Student: The target is an HTH merR-type domain-containing protein from Actinomycetes.

Target sequence: MRISEVSAQTGIAPRLLRYYEEQGLLVPDRNSSGYRDYTATDAEVARRIRQLLDAGLSTAAIRTVLPCLTERAGRLAPICEETIADLKREQVRIEKSIQALTVSRNAIAGVISAGAPGRTSSQSGATG

Starting minibinder sequence: SREDDNRYYRRHLGPHIKELRKARAAGDREKFEEVVKAFRHLKRQNQGSDDPEIQRLIREADEAAR

Predicted complex (target, then binder):
């Protein structure tokens, strides 16, 4: 498959497919003319990379876990215990990010409340 | 670096061989075929390694995947 065909099949922009290659995540063959020749397996791997990026993993983390992932019953599954440990480490990192974002959201809510019209004195009075 | 690549391969080839053999012994054809695909993708990422241990591991994985 050419890059445009795999892009249409996967819904992944050609720029992203080239980026995955640059990061060492996707390694398509080259034909005799030097053009990329993607296989069905390359398309499956490209979809896995997108799923892991959407889950918040870095390209470095994806490079570590990707070789040890498989698909069972239509879902991603780890091949080995080492991959489970890597994914648990990523899960802990994501939990910490959720906590930090919650703190940030609450801080912003407090600033908004401090600026609300009801923060001043009485609200009795005509408004126009 | 070449040593970082060799460490990466040694980290992953052993688990692939183990899981191929386990899936074959259990008759789990779906897992076997998915591990074969994963191994073949890993093999393409590091074509041309001259490290004898990695070459031996690739041959062992190729045999297990047959």
């Amino acid at each position: 498959m050419r890059i445009s065909e795999v892009s249409a099949q996967t819904g992944i922009a050609p720029r992203l497919l080239r980026y995955y290659e640059e990061q060492g995540l996707l390694v398509p063959d080259r034909n005799s003319s030097g053009y990329r020749d993607y296989t069905a397996t390359d398309a499956e791997v490209a979809r896995r990379i997108r799923q892991l990026l959407d889950a918040g993993l870095s390209t470095a983390a994806i490079r570590t876990v990707l070789p040890c992932l498989t698909e069972r019953a239509g879902r991603l599954a780890p091949i080995c215990e080492e991959t489970i440990a890597d994914l648990k480490r990523e899960q802990v990192r994501i939990e910490k990010s959720i906590q930090a974002l919650t703190v940030s959201r609450n801080a912003i809510a407090g600033v908004i409340s401090a600026g609300a019209p009801g923060r001043t004195s009485s609200q009795s009075g005509a408004t126009g | 670096s070449r040593e970082d690549d060799n460490r990466y391969y040694r980290r992953h080839l052993g688990p692939h061989i183990k899981e191929l053999r386990k899936a074959r012994a259990a008759g789990d054809r779906e897992k076997f075929e998915e591990v074969v695909k994963a191994f073949r993708h890993l093999k393409r990422q590091n074509q041309g390694s001259d490290d004898p241990e990695i070459q031996r591991l690739i041959r062992e994985a190729d045999e297990a995947a047959r």

Tutor: All the structures and binding effects here are computed predictions, not laboratory measurements.

Student: The first design changes the binder's E to F at position 30 and Q to H at position 45. What happens?

Tutor: Predicted affinity falls, so the starting design remains the incumbent, our best so far. In its second helix, E30 only grazes the target, while Q45 hydrogen-bonds to the backbone of target G24 and rests against V27. The mutant has no reliable placement, so its new contacts are unknown.

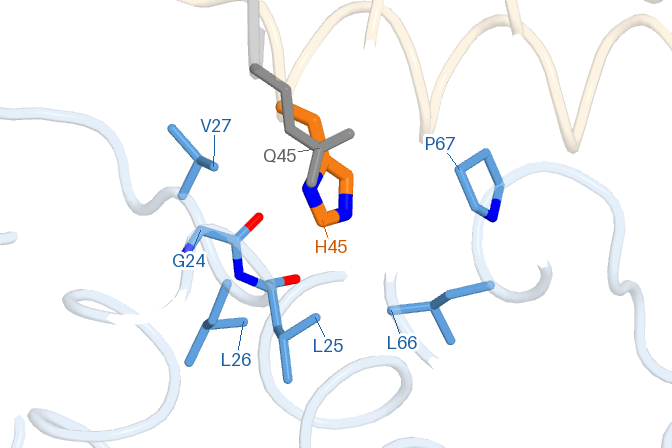
Q to H at position 45 near target G24 and V27, with the old side chain gray, the new one orange and target residues blue. Throughout, dashed lines are the polar contacts of just the one model drawn; the text goes by what most predictions agree on, which may be fewer bonds.

Student: What about Y to E at position 8 with E to W at position 34?

Tutor: The pair is predicted to be harmful. Binder Y8, in the first helix, lies against target P67 and hydrogen-bonds to the R63 backbone. Binder E34 forms a salt bridge with target R48. Losing either the ring or the charge could explain why no dependable pose emerges.

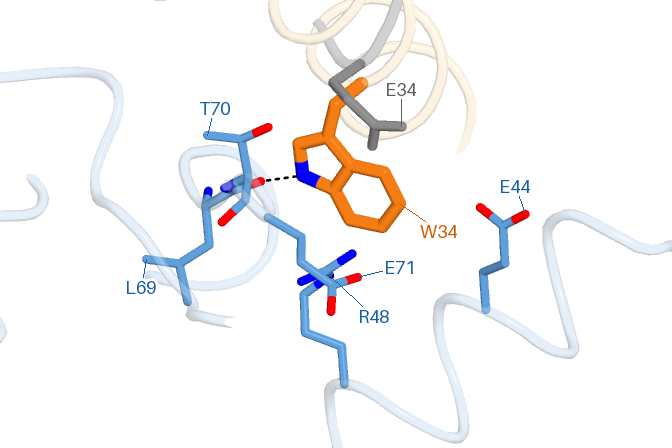
E to W at position 34, near target E44, R48 and T70.

Student: And Q to E at position 47 alone?

Tutor: Predicted affinity is lower, and the pose is uncertain. This binder loop residue has no consistent target partner, so contacts don't explain the result.

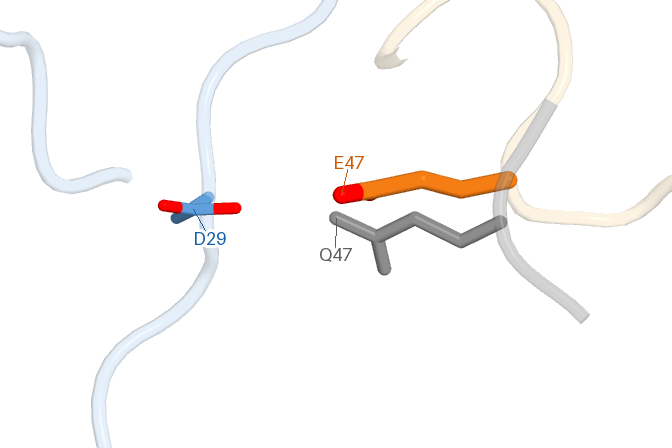
Q to E at position 47, near target D29.

Student: Suppose Y to E at position 8 comes with R to H at position 11?

Tutor: Predicted affinity falls. Binder R11 pairs with target D86, a salt bridge that the shorter, mostly neutral histidine is unlikely to keep. With the tyrosine also gone and the complex unresolved, neither mutation can be singled out.

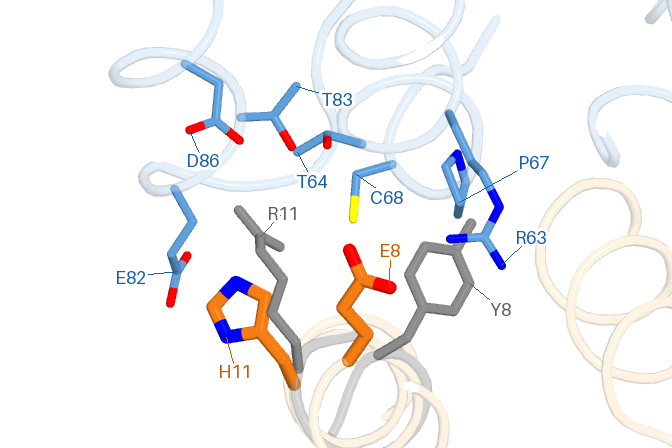
Y to E at position 8 and R to H at position 11, overlaid on the incumbent's pose near target R63, P67 and D86.

Student: How do A to D at position 38 and Q to K at position 45 fare?

Tutor: Together they are predicted to be harmful. Binder A38 brushes target P67, L69 and I79, nonpolar surroundings that probably suit aspartate poorly. Lysine may also lose the bond to target G24, though there is no trustworthy pose to check.

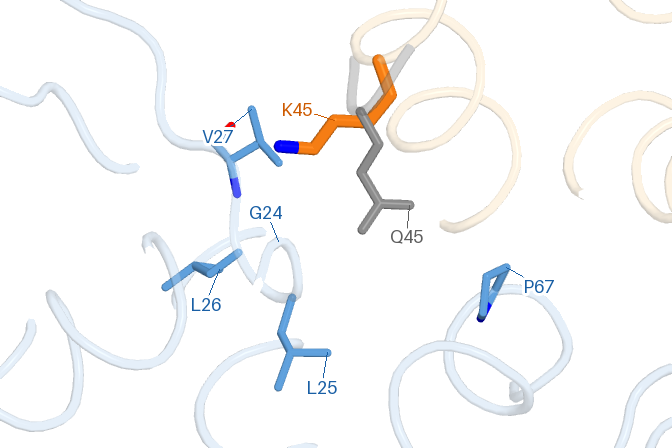
Q to K at position 45, overlaid on the incumbent's pose near target G24 and V27.

Student: What of Y to E at position 8 with E to R at position 34?

Tutor: This design has lower predicted affinity and no settled placement. Besides removing the ring against target P67, it puts a positive charge near target R48, which may turn attraction into repulsion.

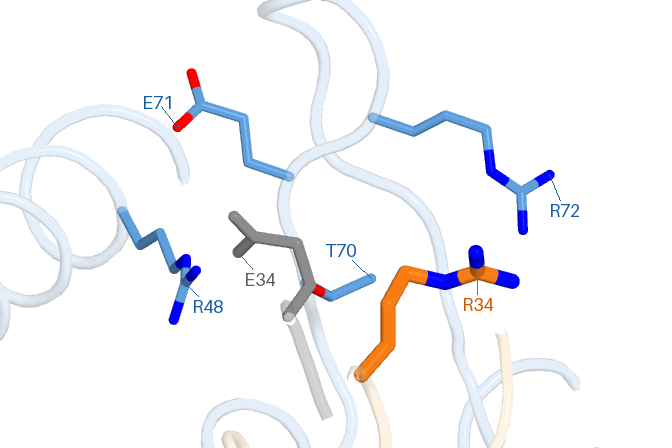
E to R at position 34, near target R48, T70 and R72.

Student: And R to Y at position 11 with H to E at position 16?

Tutor: Predicted affinity is lower. Binder H16 hydrogen-bonds to the backbone of target P67 and touches C68 and I79. Glutamate cannot replace histidine as a hydrogen-bond donor, and tyrosine cannot form the salt bridge to target D86. Either might matter, but the new contacts are unclear.

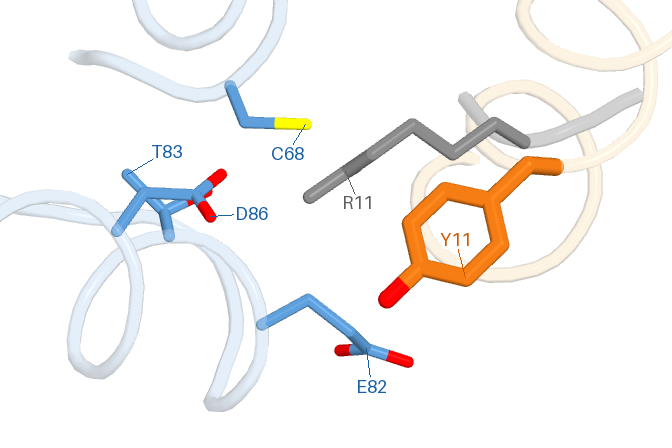
R to Y at position 11, overlaid on the incumbent's pose near target E82 and D86.

Student: What does Q to A at position 45 do alone?

Tutor: It is predicted to be harmful, and leaves the docking uncertain. Alanine lacks glutamine's reach and amide group, which suggests that the contacts with target G24 and V27 are useful.

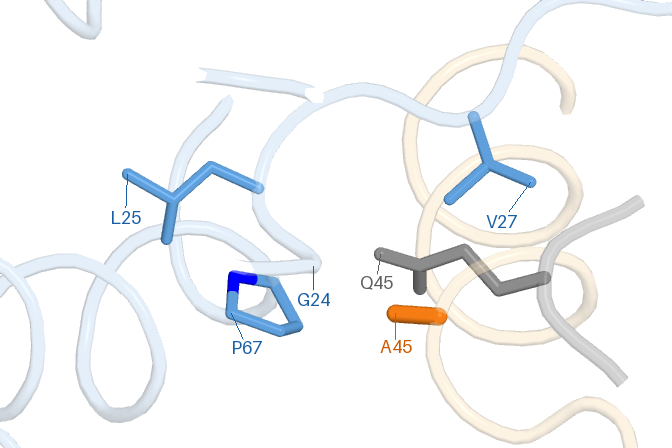
Q to A at position 45, near target G24 and V27.

Student: How about E to K at position 34 with K to S at position 37?

Tutor: Predicted affinity falls. These second-helix residues normally pair with target R48 and E44, respectively. The mutations remove both charge matches, and no convincing arrangement replaces them.

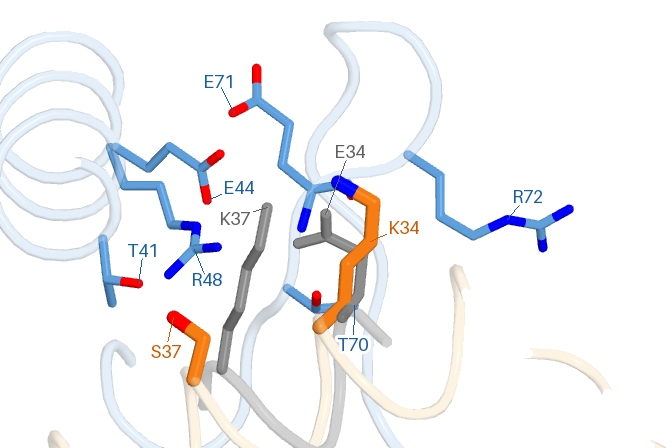
E to K at position 34 and K to S at position 37, near target E44 and R48.

Student: And E to K at position 34 by itself?

Tutor: That also lowers predicted affinity, with no clear pose. Although binder E34 sits near the like-charged target E44, its attraction to target R48 seems to count for more.

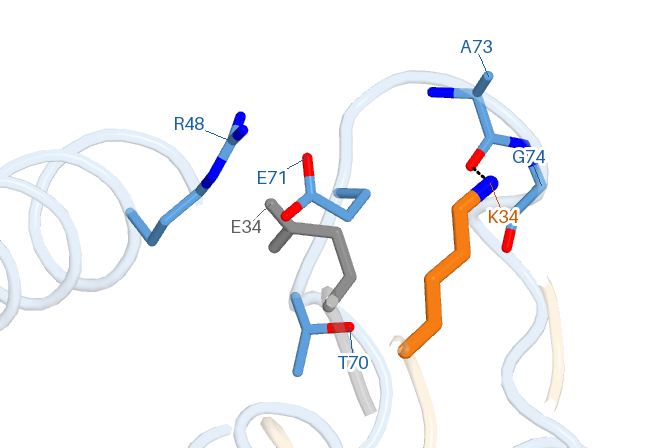
E to K at position 34, near target R48, T70 and E71.

Student: What follows from Y to I at position 8 and R to A at position 11?

Tutor: Lower predicted affinity. Isoleucine is hydrophobic but has no hydroxyl to offer the target R63 backbone, and alanine has no charge for target D86. The mutant cannot be placed reliably, and either loss could be responsible.

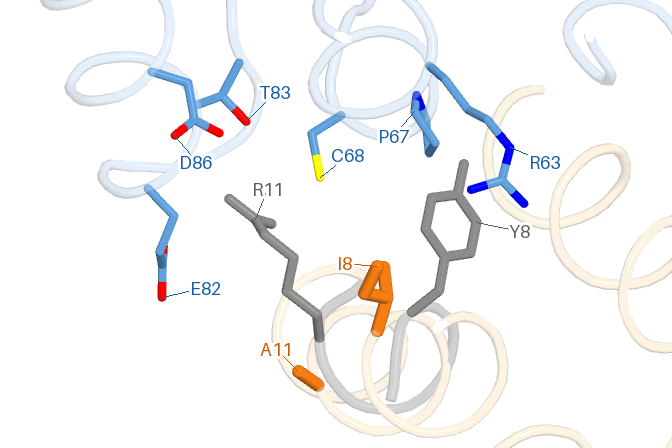
Y to I at position 8 and R to A at position 11, overlaid on the incumbent's pose near target R63, P67 and D86.

Student: What about P to D at position 15?

Tutor: Predicted affinity rises sharply, and this design becomes the incumbent. Proline touches target C80, whereas aspartate touches both C80 and E82. The binder shifts: its E19 hydrogen-bonds to the backbone of target E81, despite their like charges, and its K22 forms a salt bridge with E81.

Binder E34 moves away from target E44, while binder H12 and D28 lose their contacts with target C68 and R72. Since aspartate is no charge match for target E82, the benefit plausibly comes from freeing the first helix of a proline and letting it settle differently.

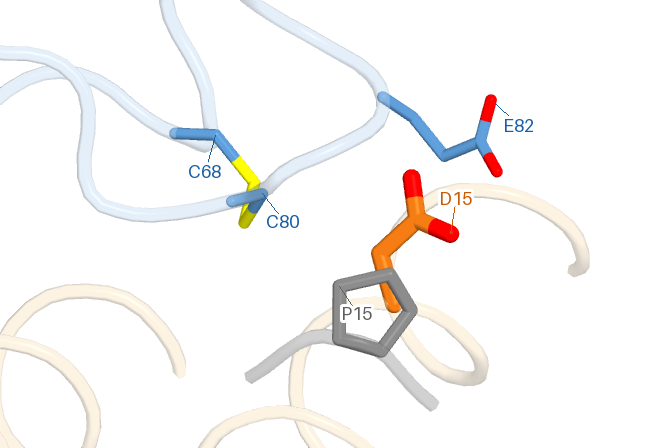
P to D at position 15, near target C68, C80 and E82.

Student: On that incumbent, what do Y to H at position 8 and E to I at position 34 do?

Tutor: Predicted affinity is far lower. Histidine touches target T64 but gives up tyrosine's contacts with R63 and P67. Isoleucine keeps the packing against target T70 and I79 but loses the salt bridge that binder E34 makes in this pose, to target R72. Binder D15 also ends up near the negative charge of target E82. Packing alone apparently cannot replace what the pair removes.

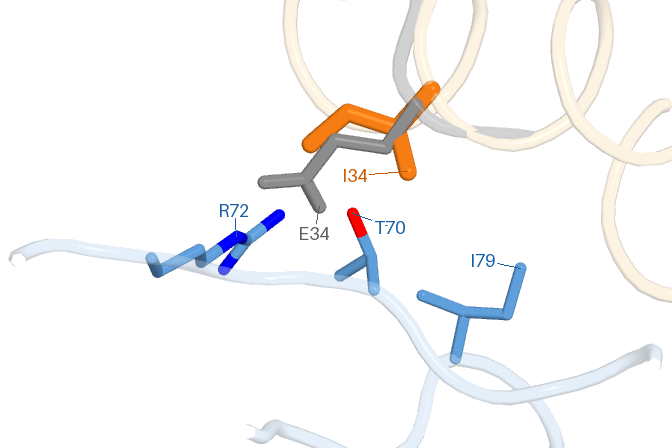
E to I at position 34, near target T70, R72 and I79.

Student: And R to Y at position 44?

Tutor: It is predicted to be very harmful. Binder R44, in the second helix, forms a salt bridge with target D42. Neutral tyrosine cannot, which may be why no credible pose remains.

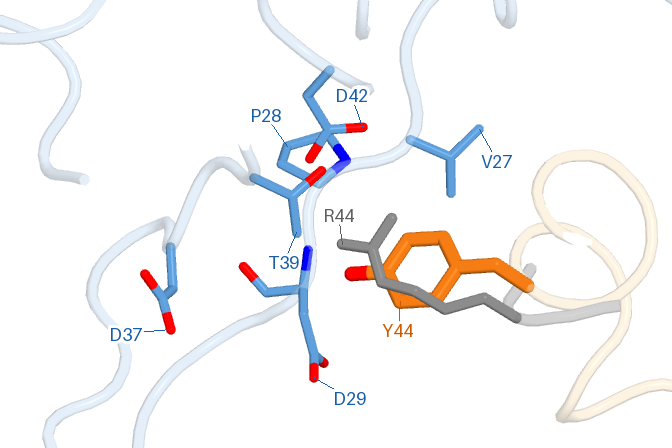
R to Y at position 44, near target V27, D37 and D42.

Student: How about D to F at position 15 with Q to E at position 47?

Tutor: Predicted affinity is much higher, and both mutations pass into the incumbent. Phenylalanine keeps the contacts with target C80 and E82 and adds C68. The gain comes even though binder R11 loses its bridge to target D86 and binder E19 approaches the like-charged target E82.

A ring covering the cysteines is a plausible explanation, since binder position 47 has no stable contact before or after. Still, no design isolates phenylalanine, so the credit belongs to the pair.

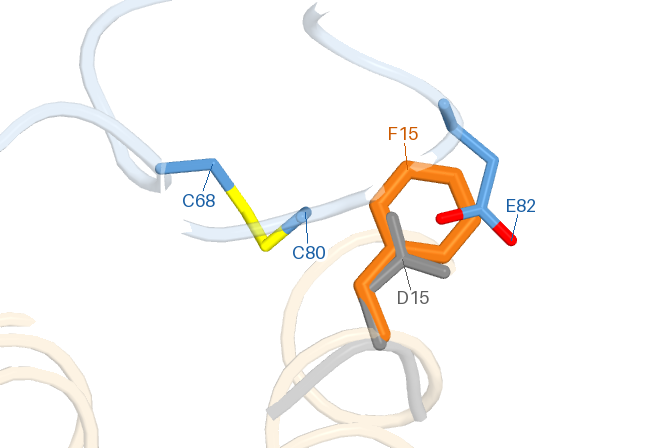
D to F at position 15, near target C68, C80 and E82.

Student: What does D to A at position 5 do?

Tutor: Predicted affinity falls steeply. Binder D5, early in the first helix, pairs with target R63. With alanine the placement becomes unreliable, suggesting that this salt bridge secures that end of the helix.

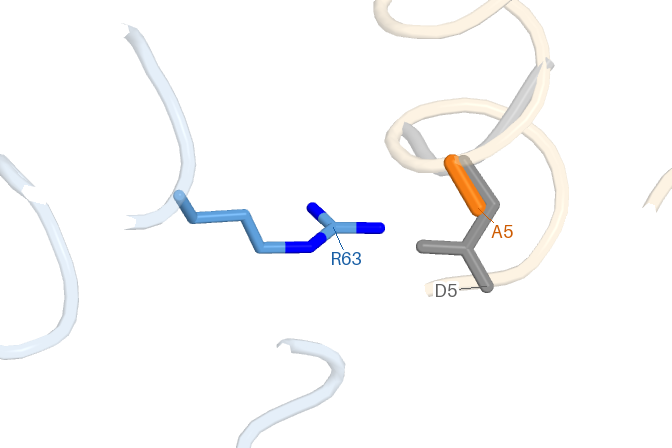
D to A at position 5, overlaid on the incumbent's pose near target R63.

Student: And H to M at position 12 with H to R at position 41?

Tutor: That design has much lower predicted affinity. Binder H12 hydrogen-bonds to the backbone of target T64 and leans on P67, while binder H41 rests against target T41 and V45. Methionine probably loses the bond, and arginine may fit poorly, but no firm pose shows which matters.

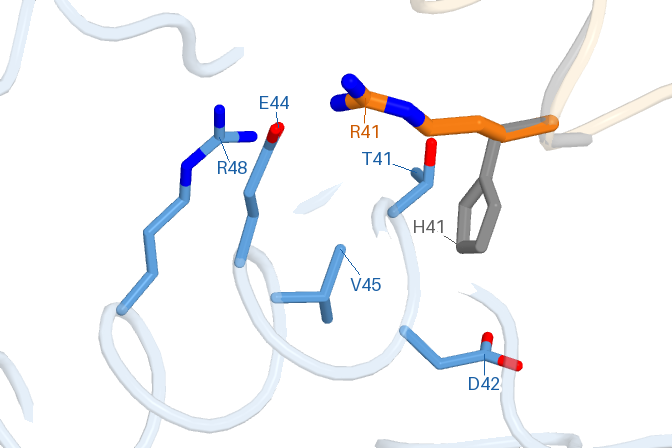
H to R at position 41, overlaid on the incumbent's pose near target T41, V45 and R48.

Student: Which design is best overall?

Tutor: The one carrying P to F at position 15 and Q to E at position 47. Its predicted affinity is far higher than the starting design's, and its interface is modelled with confidence.

Final sequence: SREDDNRYYRRHLGFHIKELRKARAAGDREKFEEVVKAFRHLKRQNEGSDDPEIQRLIREADEAAR

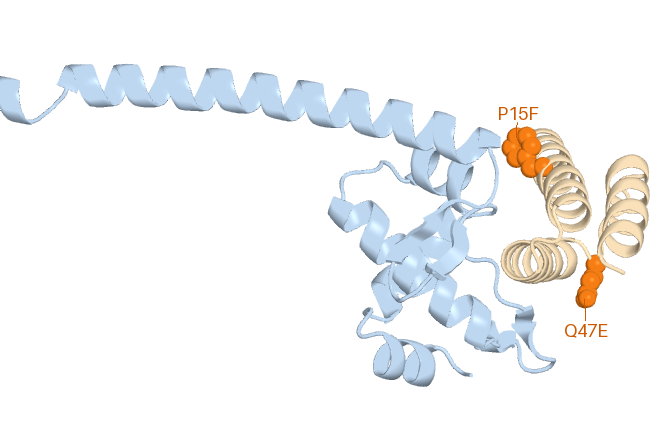
The final complex, with the target pale blue, the binder pale orange and side chains that differ from the start as orange spheres.

Student: So what does this target want from a binder?

Tutor: On the binder's first helix, the predictions favor an acid at position 5 for target R63, tyrosine at 8 against target P67, and histidines at 12 and 16 for backbone hydrogen bonds. At 15 they favor replacing proline, best with phenylalanine against target C68 and C80. The evidence for those ring residues comes only from paired mutations. Binder K18 and K22 also pair with target E82 and E81 in the final model, though neither is varied.

On the second helix, they favor glutamate at 34 for a target arginine and glutamine at 45 beside target V27. Lysine at 37 for target E44 and histidine at 41 against target V45 have less direct support. Arginine at 44 looks worth keeping, although its salt bridge is not among the final contacts. The predictions discourage removing or reversing the charges at 5, 34 and 44, shortening residue 45 and, more tentatively, putting an acid at 38 beside the target's nonpolar patch.